# Reading the surface of a ParE toxin

The surface covered here is a stretch of helices, an adjoining strand and their connecting loops, where arginines mingle with nonpolar side chains. It belongs to the ParE toxin of the Mesorhizobium parDE type II toxin-antitoxin system. An 87-residue minibinder meets it with two helices and the long loop between them.

The target: MSRRVRFRPAARVDLRELYLYIADHASPAVAVAYVRRIRVACEKLEFMSRRGQPRDDLGYGIRTLPFEGRATIVYRIDDIGVQIARVFPAGRDYSSKDIPDET

The starting binder: MTEEEIKRKIEEEGERFKREIEELFDLAFHLYGNPKGDIDDPDFDNDDPEDFEYTEENLEEIEKLIERGSRWLVRRFIRRVKEIKSQ

Here is the predicted structure of the unmutated complex.
């Protein structure tokens, strides 16, 4: 069954910061392409929501999905669908306090 | 390389440029929109611009992203045209 995908505010901030980092260190074209591919990967969770690794230690319904060795998508499956909670740079150490309950 | 081959390669670079500009604009408005109302509402659509507001601050950030990206894309397009014509 498909699940509607929504981006929480914190995830959108994460994507802005990722765009700016890549645009500064590579190019705007590389940054646009990479962030677009992350968006597509997130949207595919509508149909494959259980693909990521369960991380109940981070919160109820939380899963993580690594993306291209450079990012980790943190999302929640709940009654209203799939909520993209955060998008962290690869290798970033994080805990449940970094995953907002409402965002 | 024939004149027809040069023209075709330049047209291909033009299509690439158009596509990348469209992607840049789509990304800018996706990243900087403020959701109208409750994003948990079943009727809310991440991909519908009508479900978002754009404050003056958001529009300034959108402008910065688009200006920087489009300037870079224009420079690359011109560089590629020069390279194609020099082959």
């Amino acid at each position: 069954m498909s699940r509607r995908v929504r981006f929480r505010p914190a995830a959108r901030v994460d994507l802005r910061e990722l765009y700016l980092y890549i645009a500064d260190h590579a190019s705007p074209a590389v940054a646009v392409a990479y962030v677009r591919r992350i968006r597509v990967a997130c949207e595919k969770l509508e149909f494959m929501s259980r693909r990521g690794q369960p991380r109940d230690d981070l919160g109820y319904g939380i899963r993580t999905l690594p993306f291209e060795g450079r990012a980790t998508i943190v999302y929640r499956i709940d009654d209203i669908g799939v909520q993209i909670a955060r998008v962290f740079p690869a290798g970033r150490d994080y805990s449940s306090k970094d995953i907002p309950d409402e965002t | 390389m024939t004149e027809e081959e040069i023209k075709r390669k330049i047209e291909e670079e033009g299509e690439r440029f158009k596509r990348e500009i469209e992607e840049l604009f789509d990304l800018a408005f996706h990243l900087y929109g403020n959701p109208k109302g409750d994003i948990d509402d079943p009727d809310f659509d991440n991909d519908d611009p009508e479900d978002f507001e754009y404050t003056e601050e958001n529009l300034e950030e959108i402008e910065k992203l688009i200006e920087r990206g489009s300037r870079w894309l224009v420079r690359r397009f011109i560089r590629r045209v020069k390279e194609i014509k020099s082959q």

Every structure and every shift in binding described here is computed, with nothing measured. Each variant alters the binder and is compared with the incumbent, the best design so far.

## The loop and its flanking helices

Binder I39, in the loop, makes a backbone hydrogen bond to target R6 and rests against R8, while W72 in helix 2 covers target S27, P28 and A29. What is the verdict on I39E/W72Q: help, hindrance or neither? A large predicted hindrance, with no reliable placement of the binder. Both changes trade nonpolar surface for polar groups, so either could be responsible.

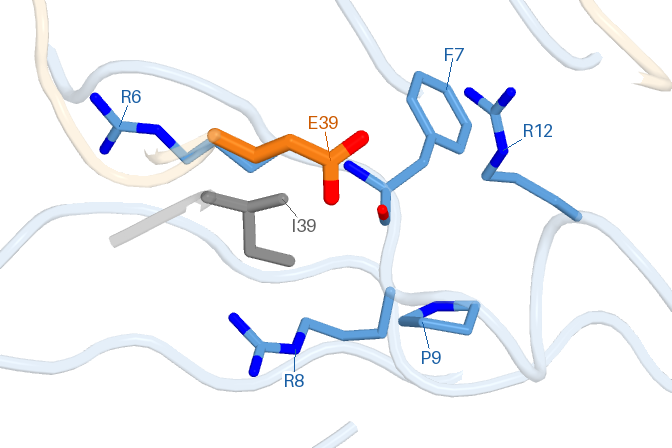
I39E overlaid on the incumbent's pose near target R6, R8 and P9, with the old side chain gray, the new one orange and the target blue. These views use one predicted model apiece and draw its polar contacts as dashes; a bond that most other predictions lack is treated as absent in the text.

Binder L31, in helix 1, nestles against target L15 and R16, with a backbone hydrogen bond to R16. Binder R68, in helix 2, bonds to the backbone of target A23 and pairs with D24. Say we engineer in L31D/R68M: gain, loss or no real change? A heavy predicted loss, leaving the binding geometry uncertain. Aspartate probably suits the nonpolar contact poorly, and methionine cannot form a salt bridge.

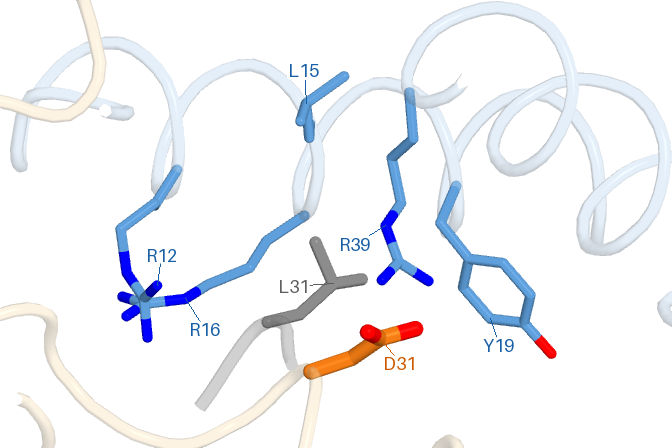
L31D overlaid on the incumbent's pose near target L15, R16 and Y19.

L31I alters the same leucine, and P42D replaces a loop proline whose backbone hydrogen-bonds to target R4 and R6. Does L31I/P42D sacrifice binding strength? Yes, predicted strength falls sharply, and no convincing complex emerges. Isoleucine branches closer to the backbone and aspartate may loosen the loop, but their effects cannot be separated.

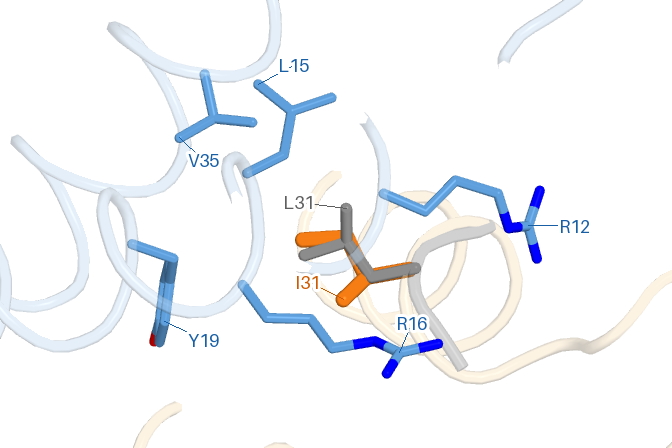
L31I overlaid on the incumbent's pose near target L15, R16 and Y19.

L31D/I39Y combines the leucine beside target L15 and R16 with the isoleucine beside R6 and R8. Does it improve binding, or is it a liability? It is a serious predicted liability, without a dependable pose. Tyrosine may be too bulky, though the aspartate could account for the result alone.

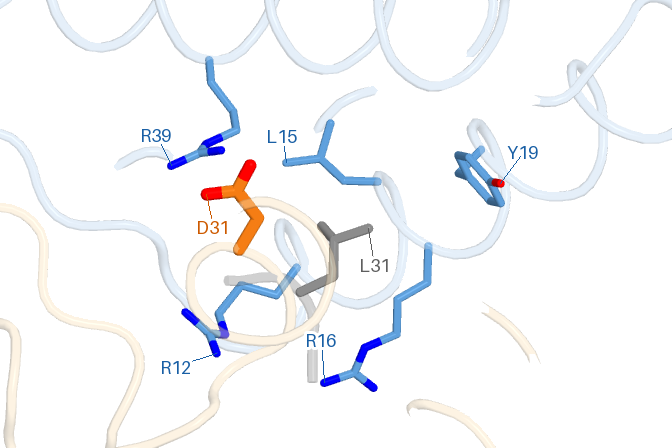
L31D overlaid on the incumbent's pose near target R12, L15 and R16.

## Along the target's strand

Binder N46, in the loop, hydrogen-bonds to the backbone of target V5 and touches R6. Is N46P affinity-enhancing, affinity-reducing or neutral? Affinity-enhancing, by prediction, and it becomes the incumbent. Proline gives up the hydrogen bond but lies against target R4 and R6, and binder D47 gains a salt bridge to R4. A compact nonpolar residue may let the loop settle more comfortably here.

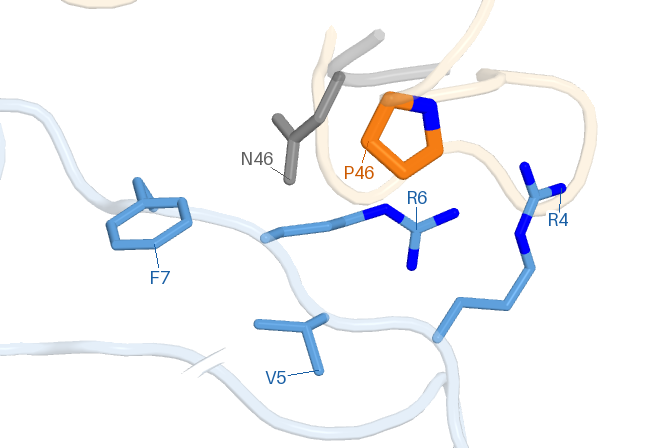
N46P beside target R4, V5 and R6.

That P46 now touches target R4 and R6, while binder L73 in helix 2 only grazes target A29. Does P46A/L73M make the binder less effective? No, it is predicted to be about equally effective, and the incumbent stays. Alanine makes no lasting contact, methionine reaches target P28, and nearby bonds reshuffle. The changes may offset each other, or both may matter little.

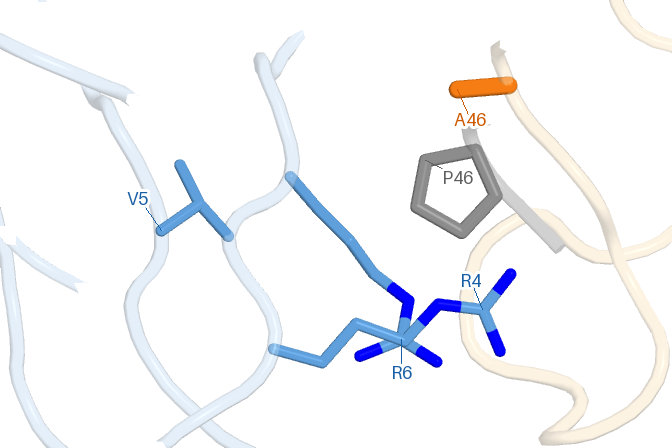
P46A beside target R4, V5 and R6.

## Helix faces and charged neighbors

Binder L27, in helix 1, sits against target Y19, V32 and V35. Binder D40, in the loop, pairs with target R8 and touches I80. Is L27E/D40V a help, a hindrance or neither? A major hindrance in the prediction, which finds no trustworthy arrangement. Putting a charge on a nonpolar patch and removing one from a salt bridge are both plausible causes.

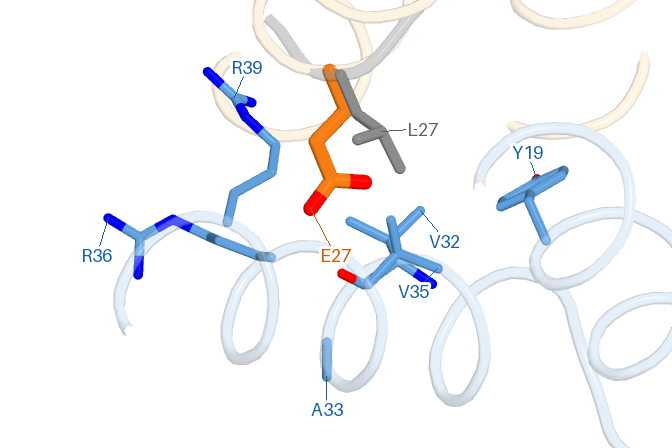
L27E overlaid on the incumbent's pose near target Y19, V32 and V35.

Binder E23, in helix 1, leans on target R36, and D45, in the loop, forms a salt bridge with target R4. Suppose we build E23W/D45W: gain, loss or little difference? A steep computed loss, with the binder's position unresolved. Two acids give way to bulky rings, which probably costs charge complementarity and may crowd the interface.

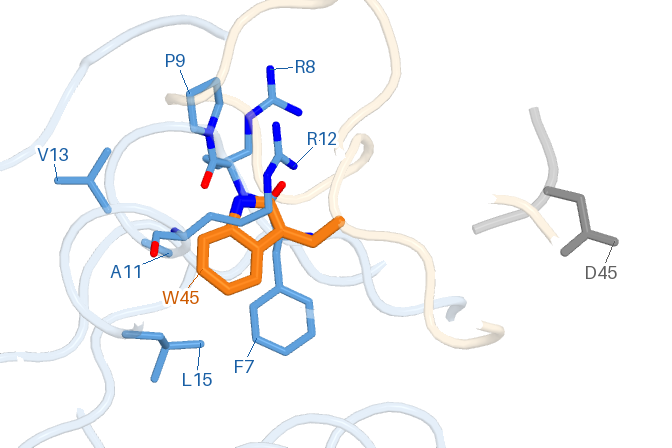
D45W overlaid on the incumbent's pose near target F7, R8 and R12.

Binder L27 contacts target Y19, V32 and V35, and P46 contacts target R4 and R6. Does L27I/P46R give up binding strength? Yes, predicted strength drops. Isoleucine keeps the valines but exchanges Y19 for R36. Arginine bonds to the backbone of target V5, touches F7 and pairs with E43, while binder D45 and D47 lose their salt bridges to R4. The new contacts apparently fail to repay the losses, though neither change is isolated.

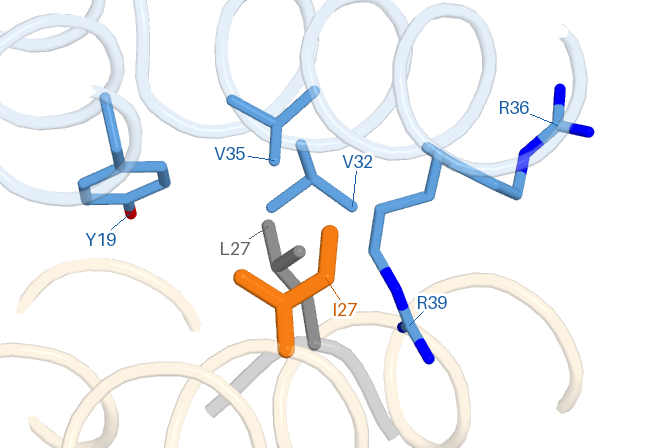
L27I among target Y19, V32, V35 and R36.

Binder E63, in helix 2, has no persistent contact with the target. Is E63A an improvement or a liability? Neither: predicted binding is about the same, and the incumbent stands. Alanine makes no contact either, which probably explains the indifference.

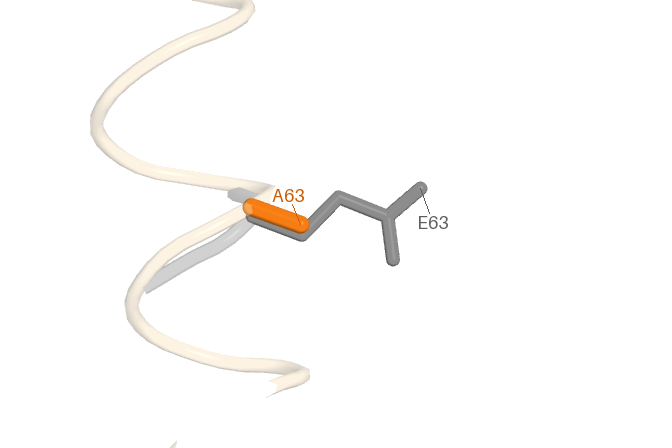
E63A, with no target residue close enough to draw.

## Around target R6, R12 and L15

Binder L31 still lies against target L15 and R16. How should we categorise L31T alone: enhancing, reducing or neutral? Strongly affinity-reducing in the model, with no credible docking. Threonine is shorter and more polar, and apparently cannot replace leucine's packing with the neighboring residues as they stand.

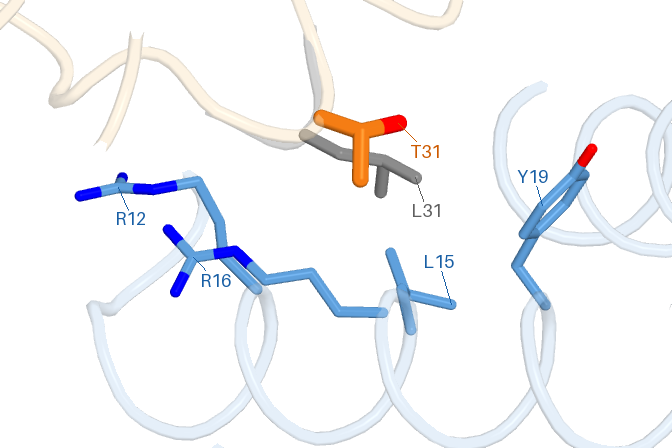
L31T overlaid on the incumbent's pose near target L15, R16 and Y19.

In this incumbent, binder I39 holds target R6 through a backbone hydrogen bond. Does I39P render the binder less effective? Yes, far less, according to the prediction. Proline touches target P9 instead, and the bond to R6 disappears, as does another from binder F44. Binder P46 also leaves target R4. The loop seems to depend on isoleucine to stay aligned with the strand.

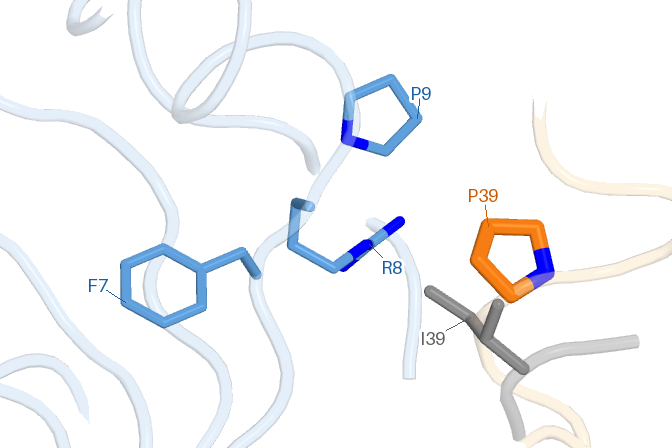
I39P beside target F7, R8 and P9.

Binder H30, in helix 1, touches target F7 and R39, and its neighbor L31 touches target L15 and R16. What is the verdict on H30F/L31T? A predicted help, and both changes enter the incumbent. Phenylalanine keeps histidine's partners and adds packing and a backbone hydrogen bond to target R12, while threonine retains leucine's contacts. Since L31T alone fares so poorly, the credit points to F30, whose nonpolar ring probably fits well enough among F7 and the arginine stems to compensate.

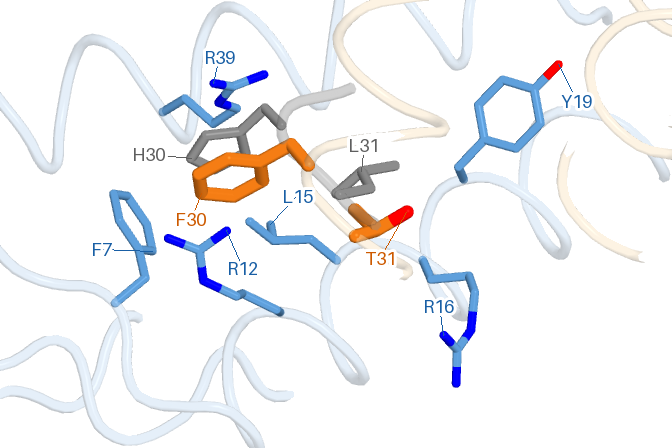
H30F and L31T among target F7, R12, L15, R16 and R39.

## The helical patch and the loop beside it

Binder W72 spreads across target S27, P28 and A29. Say we introduce W72V: gain, loss or no real change? A large predicted loss. Valine reaches only P28, and binder L24 slips off target Y19, although binder R68 picks up target A23. This site appears to need tryptophan's breadth, since a small nonpolar replacement is not enough.

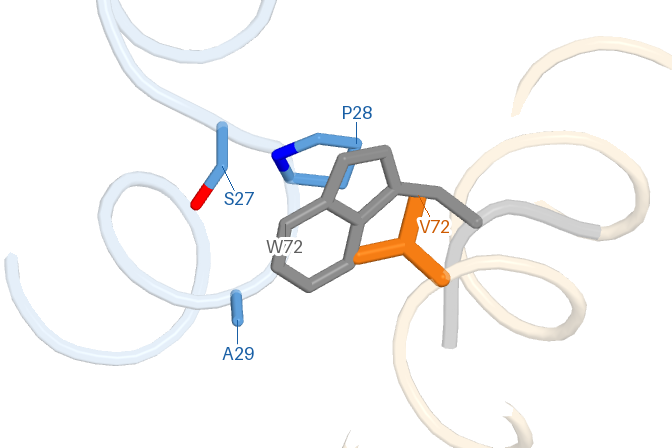
W72V beside target S27, P28 and A29.

Binder L24, in helix 1, contacts target Y19 and V32, while I39 lies along target R6 and R8. Does L24A/I39E sacrifice binding strength? Yes, a great deal, as modelled. Alanine only brushes V32. Glutamate forms a salt bridge with target R12 and still touches R6, but the backbone bond moves to R4 and binder D40 loses target R8. A displaced loop and thinner helix packing may both contribute.

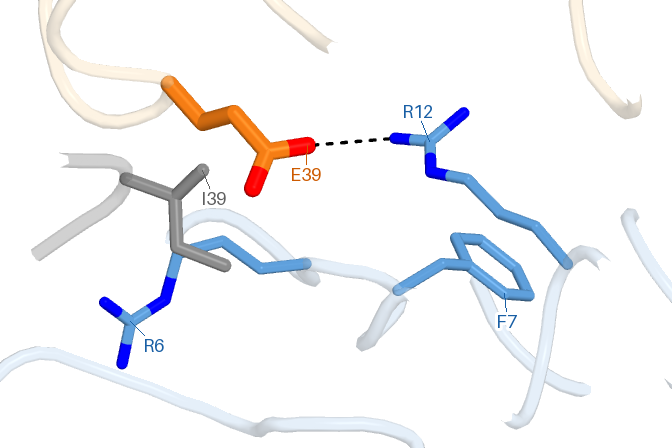
I39E near target R6, F7 and R12, with the old binder overlaid on the new pose.

Binder L27 now rests on target Y19 and V35, and F44 in the loop skims target R4 and R6. Does L27K/F44M improve binding, or is it a liability? A severe predicted liability, with no well-defined complex. Lysine brings positive charge to a nonpolar patch near arginines, a likely problem, though F44M may share the blame.

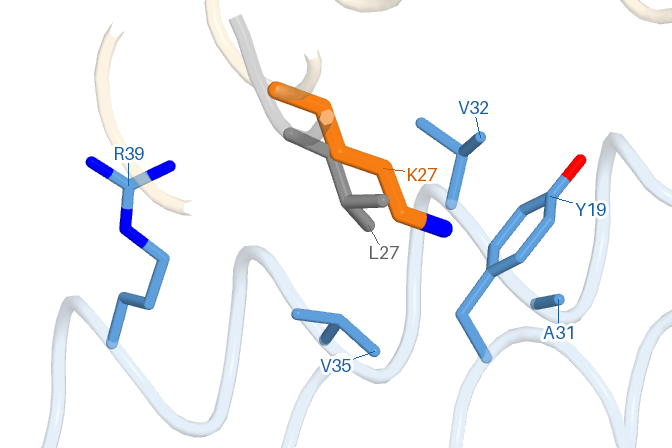
L27K overlaid on the incumbent's pose near target Y19, V35 and R39.

Binder T31 contacts target L15 and R16, and L73 hardly reaches target A29. Is T31L/L73M enhancing, reducing or neutral? Its predicted effect is affinity-enhancing, and both changes are carried forward. Leucine keeps the same partners, methionine settles against A29, and binder L27 regains target V32. Fuller nonpolar packing is a reasonable explanation, but the contribution of each change is unknown.

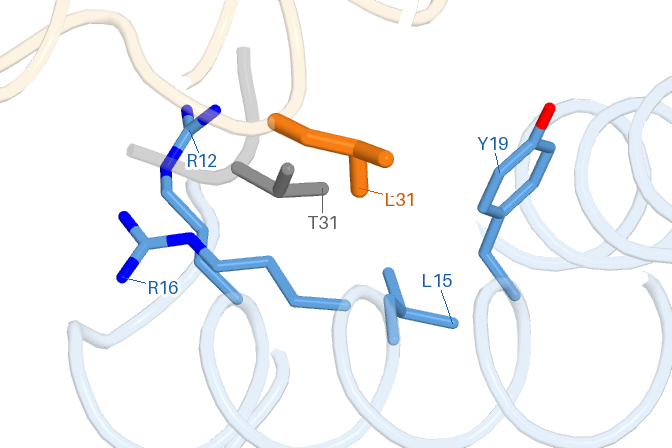
T31L among target R12, L15, R16 and Y19.

Binder Y32, in helix 1, lies against target R16, while I39 bonds to target R6 and contacts R6 and R8. Does Y32R/I39V make the binder less effective? Yes, predicted binding is much weaker. Arginine scarcely meets R16, valine shifts to target P9, and binder D40 loses its salt bridge to R6. Charge repulsion at R16 and a misaligned loop are both possible causes.

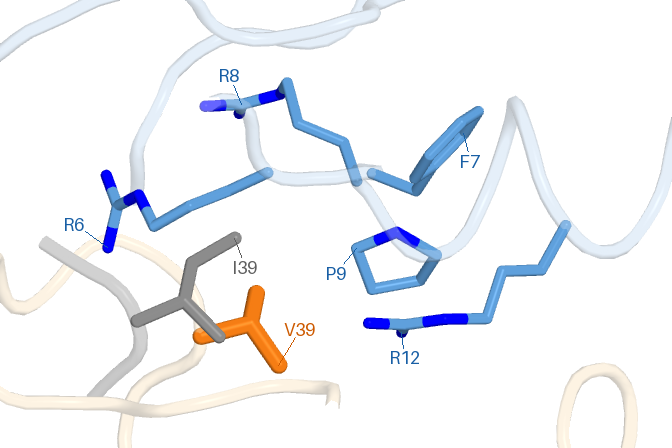
I39V beside target R6, R8 and P9.

## The whole interface

The best design carries H30F, N46P and L73M. Its predicted binding is far better than the starting binder's, and its interface is modelled with confidence.

The final sequence: MTEEEIKRKIEEEGERFKREIEELFDLAFFLYGNPKGDIDDPDFDPDDPEDFEYTEENLEEIEKLIERGSRWMVRRFIRRVKEIKSQ

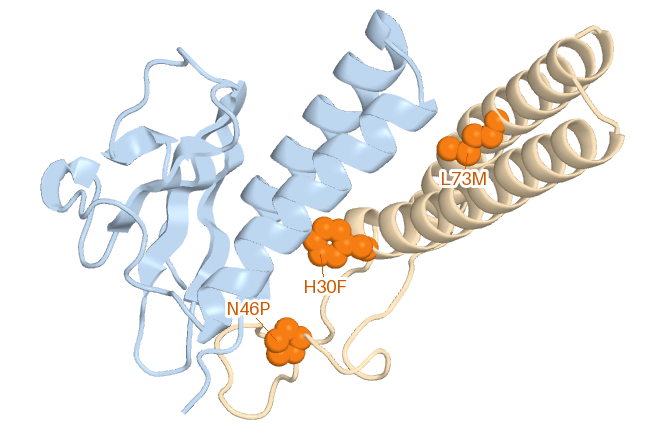
The final complex, with the target pale blue, the binder pale orange and the side chains that differ from the start as orange spheres.

The predictions favor a nonpolar face on binder helix 1: F30 among target F7, R12, L15 and R39, L31 against target L15 and R16, and L27 over target Y19, V32 and V35. On helix 2 they favor the broad ring of W72 across target S27, P28 and A29, with M73 a less certain contributor. In the loop they favor I39 along target R6 and R8 and a compact residue, proline in the best design, at position 46.

Around these contacts, the favored design matches charges. Binder E23, D26, D40 and D45 meet the target's arginines, and binder R68 meets target D24, though none of these pairings is tested alone.

The predictions argue against shrinking W72 or replacing I39, and against threonine at 31 without F30 beside it. Charges at 27 and 31 also look risky, although that evidence comes from paired changes. Above all, the modelled interface favors well-fitted nonpolar side chains, and a new salt bridge is no reason to give them up.